The target was a DUF86 domain-containing protein from the Patescibacteria group, possibly a single domain of it.

Target sequence: MDNFEKISLRLAKLEEYRKALNRFKAVEAVDLQKDRDKAAIVERNLQLAIECCVDIAELLIISGRLKKADDGKDAIIIVGEAGIIDKEFAREFSKTVGFRNLLIHEYLDIDYQKVAENLKSNLEDFEVFAQSVARYLTG

Starting nanobody, numbered sequentially rather than by an antibody scheme: DVQLQASGGGSVQAGGSLRLSCVASQNIFNIFLMGWYRQVPGSQRERVALIFTRLGPYAGSVEGRFTISRDNAKNSIYLQMNNLKPEDSAVYYCRAIKSKIYWGQGTQVTVSS

Predicted structure:
């Protein structure tokens, strides 16, 4: 499977995770604190959506022979610097990668206010990211 | 699972035109990405054209003589191929991406000089 196919499958997966999250776009921190099932769905789909974006960025770096990324945040920034996604959007969006690590490793201390805030802002960000990549792949 | 049936191939003189069709077994609005690939014996399949079905009006072909389009009512995508050259001779495959990659059977295009 070549890098284009890997990127395309991850774009399709990102769309699935976005659709799963869209049902919860109005959710507040208190809703997540009181409903563990809802919290689990939101947390998992946010984590997976962020992973898709990082994976796509890393694949774009490889296929474009761009400079090697130090980590997932850097991968997003490099793709922005290359003009594949808007540079200013990339800087803001790269902050989302750090949030993913909290979801994976700090389950005892999850800040549901941050989860709700990230859900509200990231749904639009995932769409902007996906559209930018699709425009690049077809342009 | 998505089943794809490609058609419209055939023999044509150089400079001629062909229109390939690909019918999907389900509503193409529910298919994330579709496209056309071609393969000459002994070579790898190469991408010819792409069309996103939900993400926006993003569609494109690597060859300026070729245009990809869709008809949601017929669950179909098309490849309009103009000013054909002998080097365009290949088996053309329809492909869809949903949860995984699906391939149709090929349709042969033969362009004679």
């Amino acid at each position: 499977m070549d890098n284009f196919e890997k990127i395309s499958l991850r774009l399709a997966k990102l769309e699935e995770y976005r659709k799963a999250l869209n049902r919860f776009k109005a959710v507040e921190a208190v809703d997540l604190q009181k409903d563990r099932d809802k919290a689990a769905i939101v947390e998992r789909n946010l984590q997976l959506a962020i992973e898709c974006c990082v994976d796509i960025a890393e694949l774009l770096i490889i296929s474009g022979r761009l400079k090697k990324a130090d980590d997932g945040k850097d991968a997003i920034i490099i793709v922005g610097e290359a003009g594949i996604i808007d540079k200013e959007f990339a800087r803001e969006f790269s902050k989302t990668v750090g949030f993913r690590n909290l979801l994976i490793h700090e389950y005892l201390d999850i800040d549901y206010q941050k989860v709700a805030e990230n859900l509200k802002s990231n749904l639009e960000d995932f769409e902007v990211f996906a559209q930018s990549v699709a425009r690049y792949l077809t342009g | 699972d998505v089943q794809l049936q490609a058609s419209g191939g055939g023999s044509v003189q150089a400079g001629g035109s062909l229109r390939l069709s690909c019918v999907a077994s389900q509503n193409i609005f529910n298919i994330f990405l579709m496209g056309w690939y071609r393969q000459v014996p002994g070579s790898q399949r190469e991408r010819v054209a792409l069309i996103f079905t939900r993400l926006g009006p993003y569609a494109g072909s690597v060859e300026g003589r070729f245009t990809i389009s869709r008809d949601n009512a017929k669950n179909s995508i098309y490849l309009q191929m103009n000013n054909l050259k002998p080097e365009d001779s290949a088996v053309y495959y329809c492909r869809a991406i949903k949860s995984k990659i699906y391939w149709g059977q090929g349709t042969q295009v033969t362009v004679s000089s």

All structures and binding effects described here were predicted by computation, and none was measured.

Trial 1 made the replacement I97V in CDR3 of the starting design, which served as the first reference. The binder's I97 had packed against target L9. The variant was predicted to bind far less strongly than the reference and was set aside. No reliable bound arrangement emerged, so there were no new contacts to examine. Valine is one carbon smaller than isoleucine, and the starting interface may have been too marginal to absorb even that change.

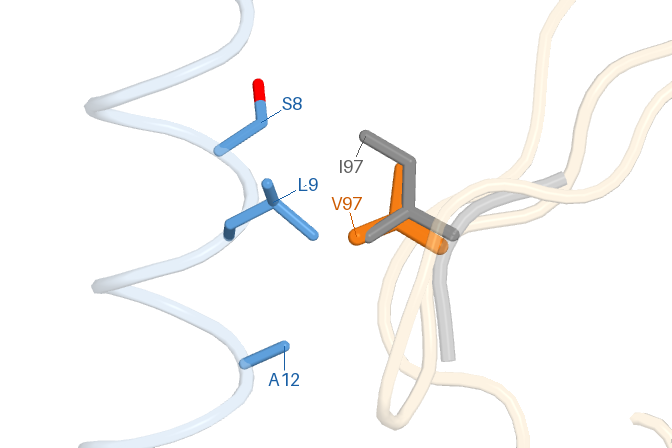
I97V is shown near target S8, L9 and A12, with the old side chain gray, the new one orange and the target's residues blue. Dashes in these pictures mark polar contacts in a single prediction; only those that persist from model to model count as bonds in the text.

Trial 2 combined F32Y+P57A. In CDR1, F32 had rested on target L11, A12 and E15, while P57 in CDR2 had made no consistent contact. With these replacements, the binder was predicted to hold the target more tightly, and the pair entered the reference.

The nanobody shifted on the target. Y32 now lay against target E15, E16 and K19, and A57 met target T138. Binder L33 gained target S8, F52 reached target E15, and R47 formed a hydrogen bond to the backbone of target L137. Binder L50 left target F4, F52 left target T138, and R54 no longer sat near the like charge of target K19. A tyrosine hydroxyl plausibly suits charged surroundings better than a bare phenyl ring, and alanine frees the backbone from proline's constraint, but neither replacement could be credited separately.

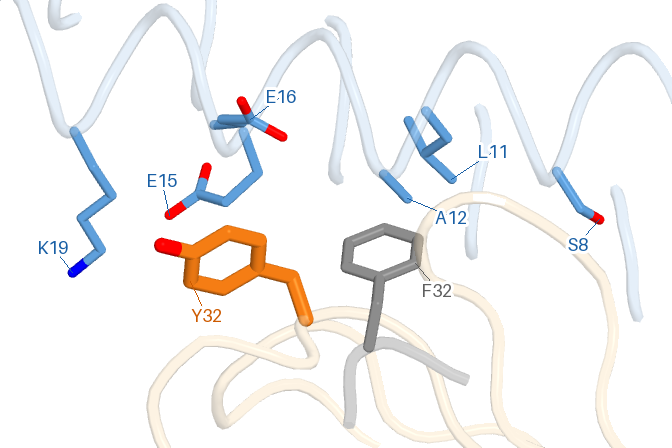
F32Y is shown with target S8, L11, A12, E15, E16 and K19.

Trial 3 introduced S99G in CDR3, where the serine had only grazed target L9. The predicted effect on affinity was severely detrimental, and serine was retained. The variant could not be placed on the target with confidence. Glycine may have loosened the loop in this particular sequence, but so faint a contact did not explain the size of the loss.

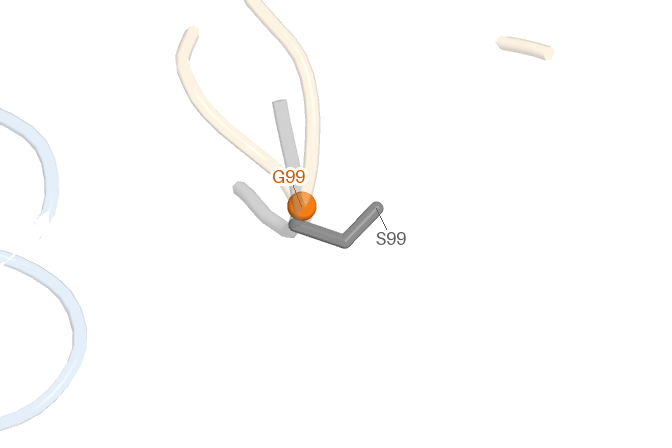
S99G is shown with no target residue close enough to be drawn.

Trial 4 tested A57T, replacing the alanine that sat against target T138. Carrying A57T, the binder was expected to attach far less firmly, so the reference stood. The modelling gave no dependable complex. Threonine branches close to the backbone, and its extra bulk may not have fitted where a methyl group lay against the target's C-terminal helix.

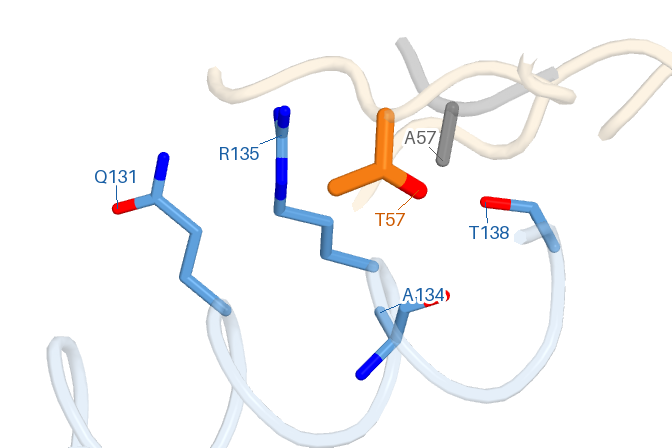
A57T is shown with target Q131, A134, R135 and T138.

Trial 5 returned to I97V, now in the reference containing F32Y+P57A, where I97 packed against target S8 and L9. This variant appeared in the prediction to bind more strongly than the reference, and it was carried forward. V97 kept both neighbors, and binder L50 gained contact with target L137. The smaller side chain may have let the shifted nanobody settle more closely. The same replacement had been heavily penalized in the starting design, so its value evidently depended on the rest of the binder.

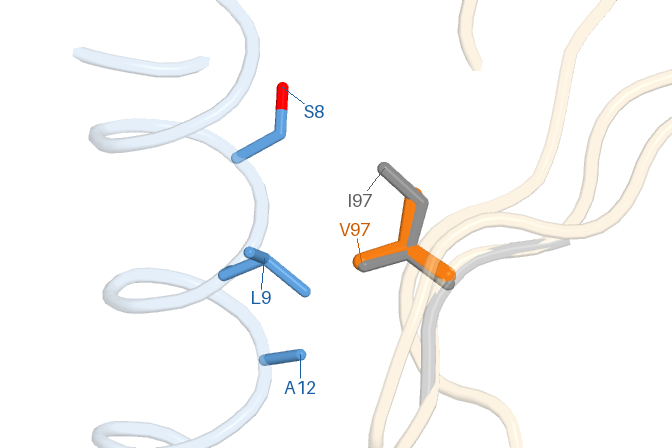
I97V is shown with target S8, L9 and A12.

Trial 6 paired Y58S in CDR2 with K98Y in CDR3. Y58 had brushed target T138 and G139, and K98 had brushed target L9. Once both were replaced, the modelled binder held the target much more loosely, and the pair was dropped.

The nanobody moved again, leaving S58 in faint contact with target T138 and Y98 with target A12. Binder Y32 slid from target E16 and K19 back to L11 and A12, L50 regained target F4, and R47 lost its hydrogen bond to target L137. This partial return to the starting arrangement probably undid earlier gains, although the responsible replacement could not be singled out.

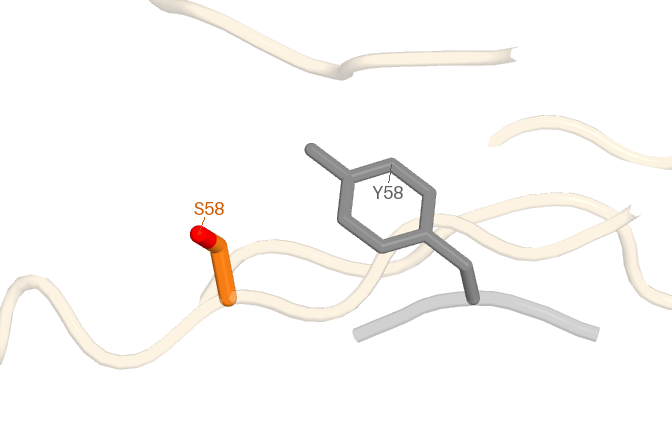
Y58S is shown with the old binder laid onto the new pose and no target residue close enough to be drawn.

Trial 7 made F52Y in CDR2, where the phenylalanine ring had packed against target L11, E15, A130 and A134. The computed effect on affinity was beneficial, and Y52 joined the reference. It preserved that packing and added a hydrogen bond to the backbone of target L11. Binder R95 also gained a hydrogen bond to target S8, while L50 lost target L137 and I101 lost target L9. Tyrosine probably suited the site because its ring still covered the nonpolar surface while its hydroxyl found a polar partner.

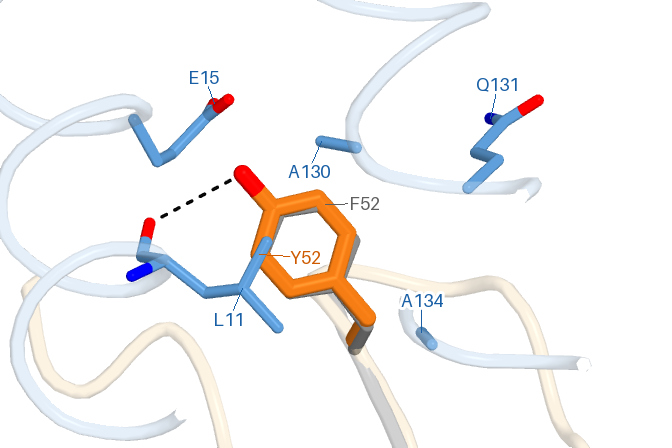
F52Y is shown with target L11, E15, A130, Q131 and A134.

Trial 8 introduced I101P in CDR3, where the isoleucine had lain against target E5. With proline there, the binder was predicted to attach less firmly, and the replacement was not kept. P101 scarcely reached target E5, and the hydrogen bond from binder R95 to target S8 disappeared. Proline restricts the backbone and lacks an amide hydrogen, so it may have distorted the loop enough to disturb R95.

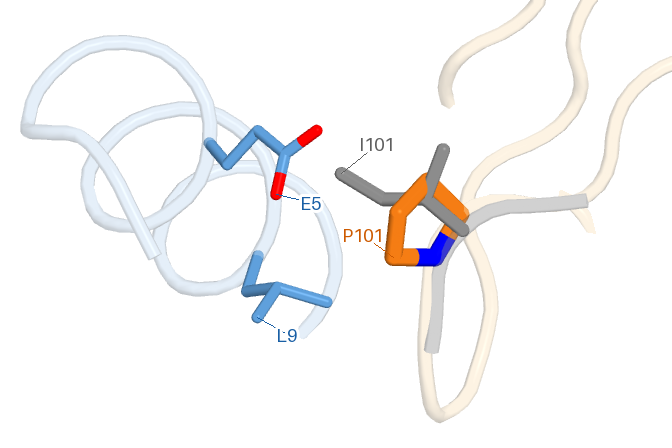
I101P is shown with target E5 and L9.

Trial 9 tested T53G in CDR2, removing a side chain that had packed against target E15. The variant seemed, by computation, to bind far less strongly than the reference and was discarded. G53 made no lasting contact. Binder Y32 lost target E16 and K19, and Y52 lost its hydrogen bond to target L11. Binder N30 gained a hydrogen bond to target K19 and I101 regained target L9, evidently without compensating. Threonine had probably helped to hold the neighboring aromatic rings in position.

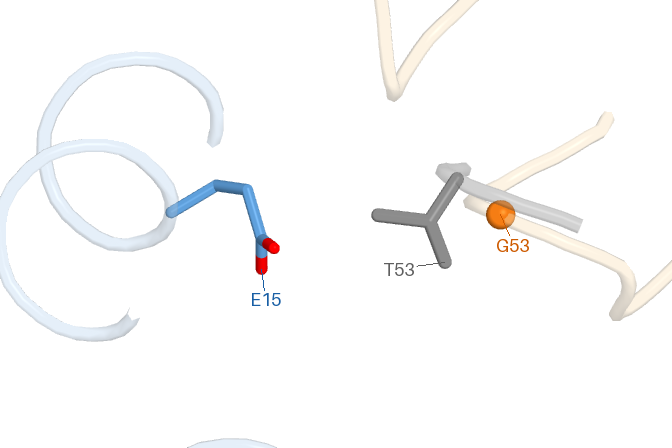
T53G is shown with target E15.

Trial 10 made L55F in CDR2, where the leucine had rested on target Q131 and R135. After this replacement the binder was expected to bind more tightly, and F55 became part of the reference. It touched the same residues, while binder A57 lost a contact with target R135. The contacts alone did not explain the gain, though a flat aromatic ring can offer the long side chains of glutamine and arginine a broader surface than leucine does.

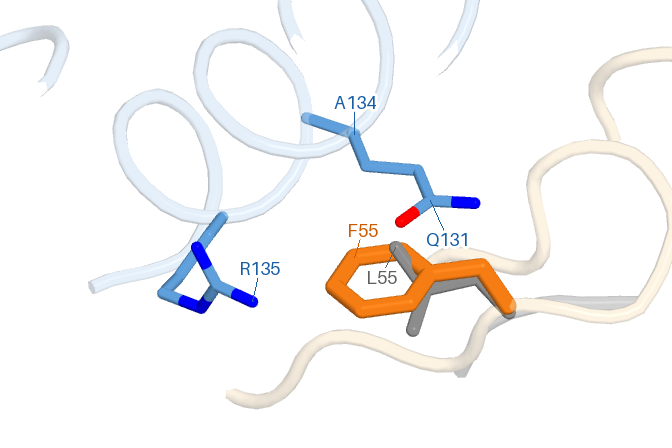
L55F is shown with target Q131, A134 and R135.

Trial 11 combined S99G+K100S in CDR3, where both original residues had only skimmed target L9. Essentially no effect on affinity was predicted, and the reference was unchanged. G99 and S100 remained just as peripheral. Glycine at position 99 was thus tolerated here, unlike in trial 3, perhaps because the intervening replacements had steadied the interface or because K100S offset it.

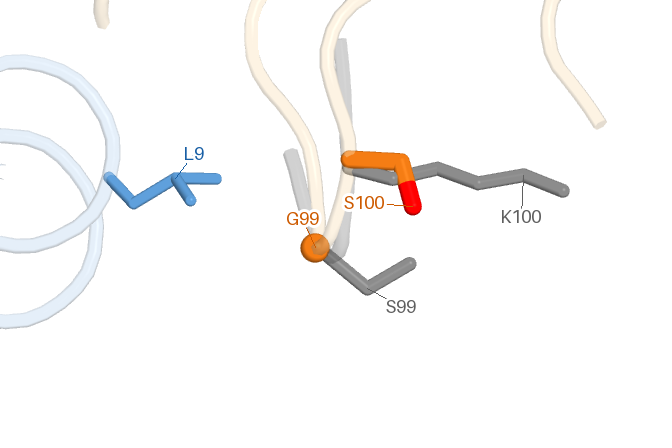
S99G+K100S is shown with target L9.

Trial 12 placed I101S at the isoleucine that packed against target E5. Carrying I101S, the binder was expected to attach with about equal firmness, so isoleucine stayed. S101 hydrogen-bonded to target E5 through both its backbone and its side chain. Binder R95 formed a salt bridge with the same glutamate, and A57 regained target R135. Exposed polar groups must give up water to pair with each other, so the new bonds may merely have balanced the lost packing. The result also suggested that proline's penalty had come from its backbone rather than its smaller size.

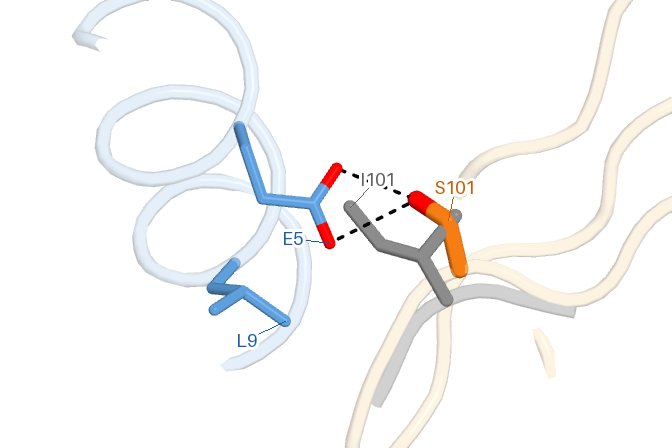
I101S is shown with target E5 and L9.

Trial 13 examined K100S alone, replacing the lysine that had lightly touched target L9. The variant was modelled as binding about as strongly as the reference and was not adopted. S100 made the same faint contact, suggesting that neither the length nor the charge of lysine contributed much there.

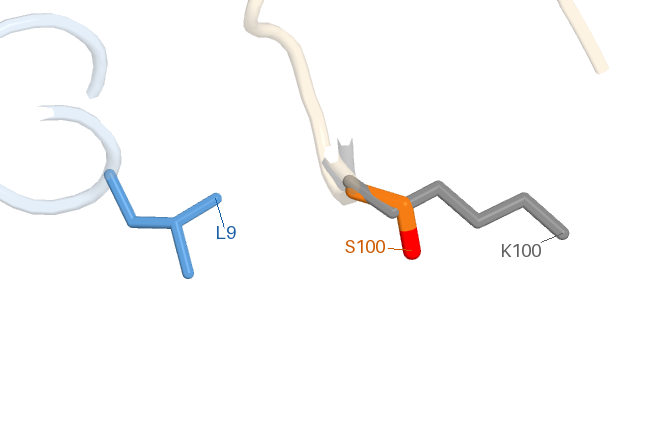
K100S is shown with target L9.

Trial 14 introduced Y52N. The tyrosine had packed against target L11, E15 and A130 and hydrogen-bonded to the L11 backbone. With asparagine in its place, the binder was predicted to bind much more loosely, and Y52 was retained. No trustworthy complex was obtained. Asparagine can form hydrogen bonds, but it probably lacked the reach and nonpolar surface that both phenylalanine and tyrosine had supplied.

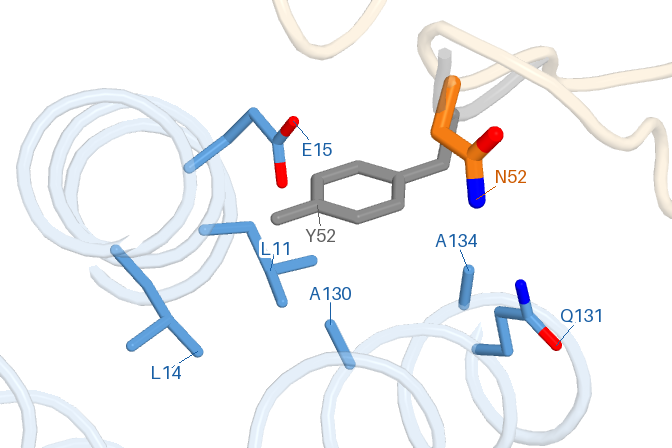
Y52N is shown laid onto the earlier design's pose, with target L11, L14, E15, A130, Q131 and A134.

Trial 15 paired L50M+T53L in CDR2. L50 had packed against target T138, and T53 against target E15. The effect on affinity was computed to be detrimental, and neither replacement was kept.

M50 extended to target F4 and A134 while keeping T138, and L53 still met target E15. Binder Y32 gained target A12, and A57 gained target R135. However, Y52 lost both its packing and its hydrogen bond with target L11, bonding to E15 instead, and the backbone of binder Y58 lost a hydrogen bond to target T138. The longer side chains may have displaced these interactions at a cost greater than their added packing, though their separate effects remained unknown.

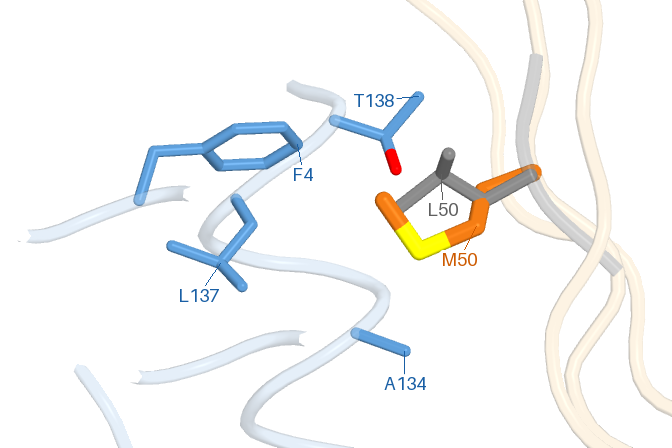
L50M is shown with target F4, A134, L137 and T138.

The best design overall was the reference established in trial 10, carrying F32Y+F52Y+L55F+P57A+I97V. It was predicted to bind far more strongly than the starting nanobody, with a confidently modelled interface.

Final sequence: DVQLQASGGGSVQAGGSLRLSCVASQNIFNIYLMGWYRQVPGSQRERVALIYTRFGAYAGSVEGRFTISRDNAKNSIYLQMNNLKPEDSAVYYCRAVKSKIYWGQGTQVTVSS

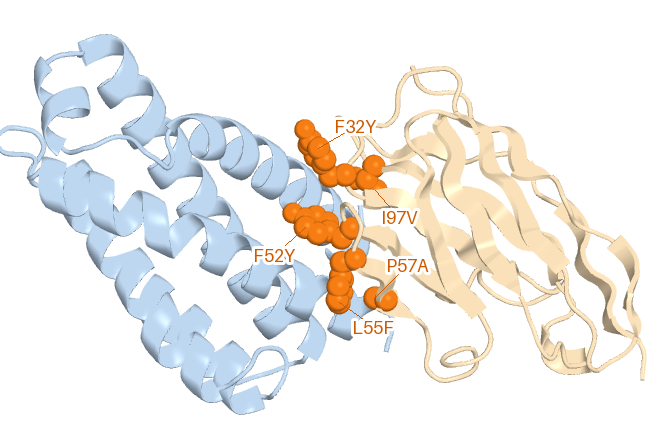
The whole final complex is shown with the target pale blue, the binder pale orange and the side chains that differ from the start as orange spheres.

The predictions favored a binder that spanned the target's N-terminal and C-terminal helices with well-placed aromatic rings. Tyrosine at binder position 52 covered target L11, E15 and A130 and bonded to the L11 backbone. Phenylalanine at 55 suited target Q131 and R135, and tyrosine at 32, adopted together with alanine at 57, lay along target E15, E16 and K19. Compact side chains fitted around them: threonine at 53 against target E15, alanine at 57 against target T138 and, once the binder had shifted, valine at 97 against target S8 and L9. Binder Y37, R47 and R95 covered target F4, with the arginines also hydrogen-bonding to target L137 and S8, respectively.

Position 100 tolerated serine, and position 101 accepted either nonpolar packing or hydrogen bonding with target E5, while glycine at 99 depended on its context. The predictions disfavored asparagine in place of the ring at 52, glycine at 53, threonine at 57 and proline at 101, as well as the pairs Y58S+K98Y and L50M+T53L. Above all, they favored keeping Y32 and Y52 seated on the N-terminal helix, since extra contacts elsewhere did not make up for displacing them.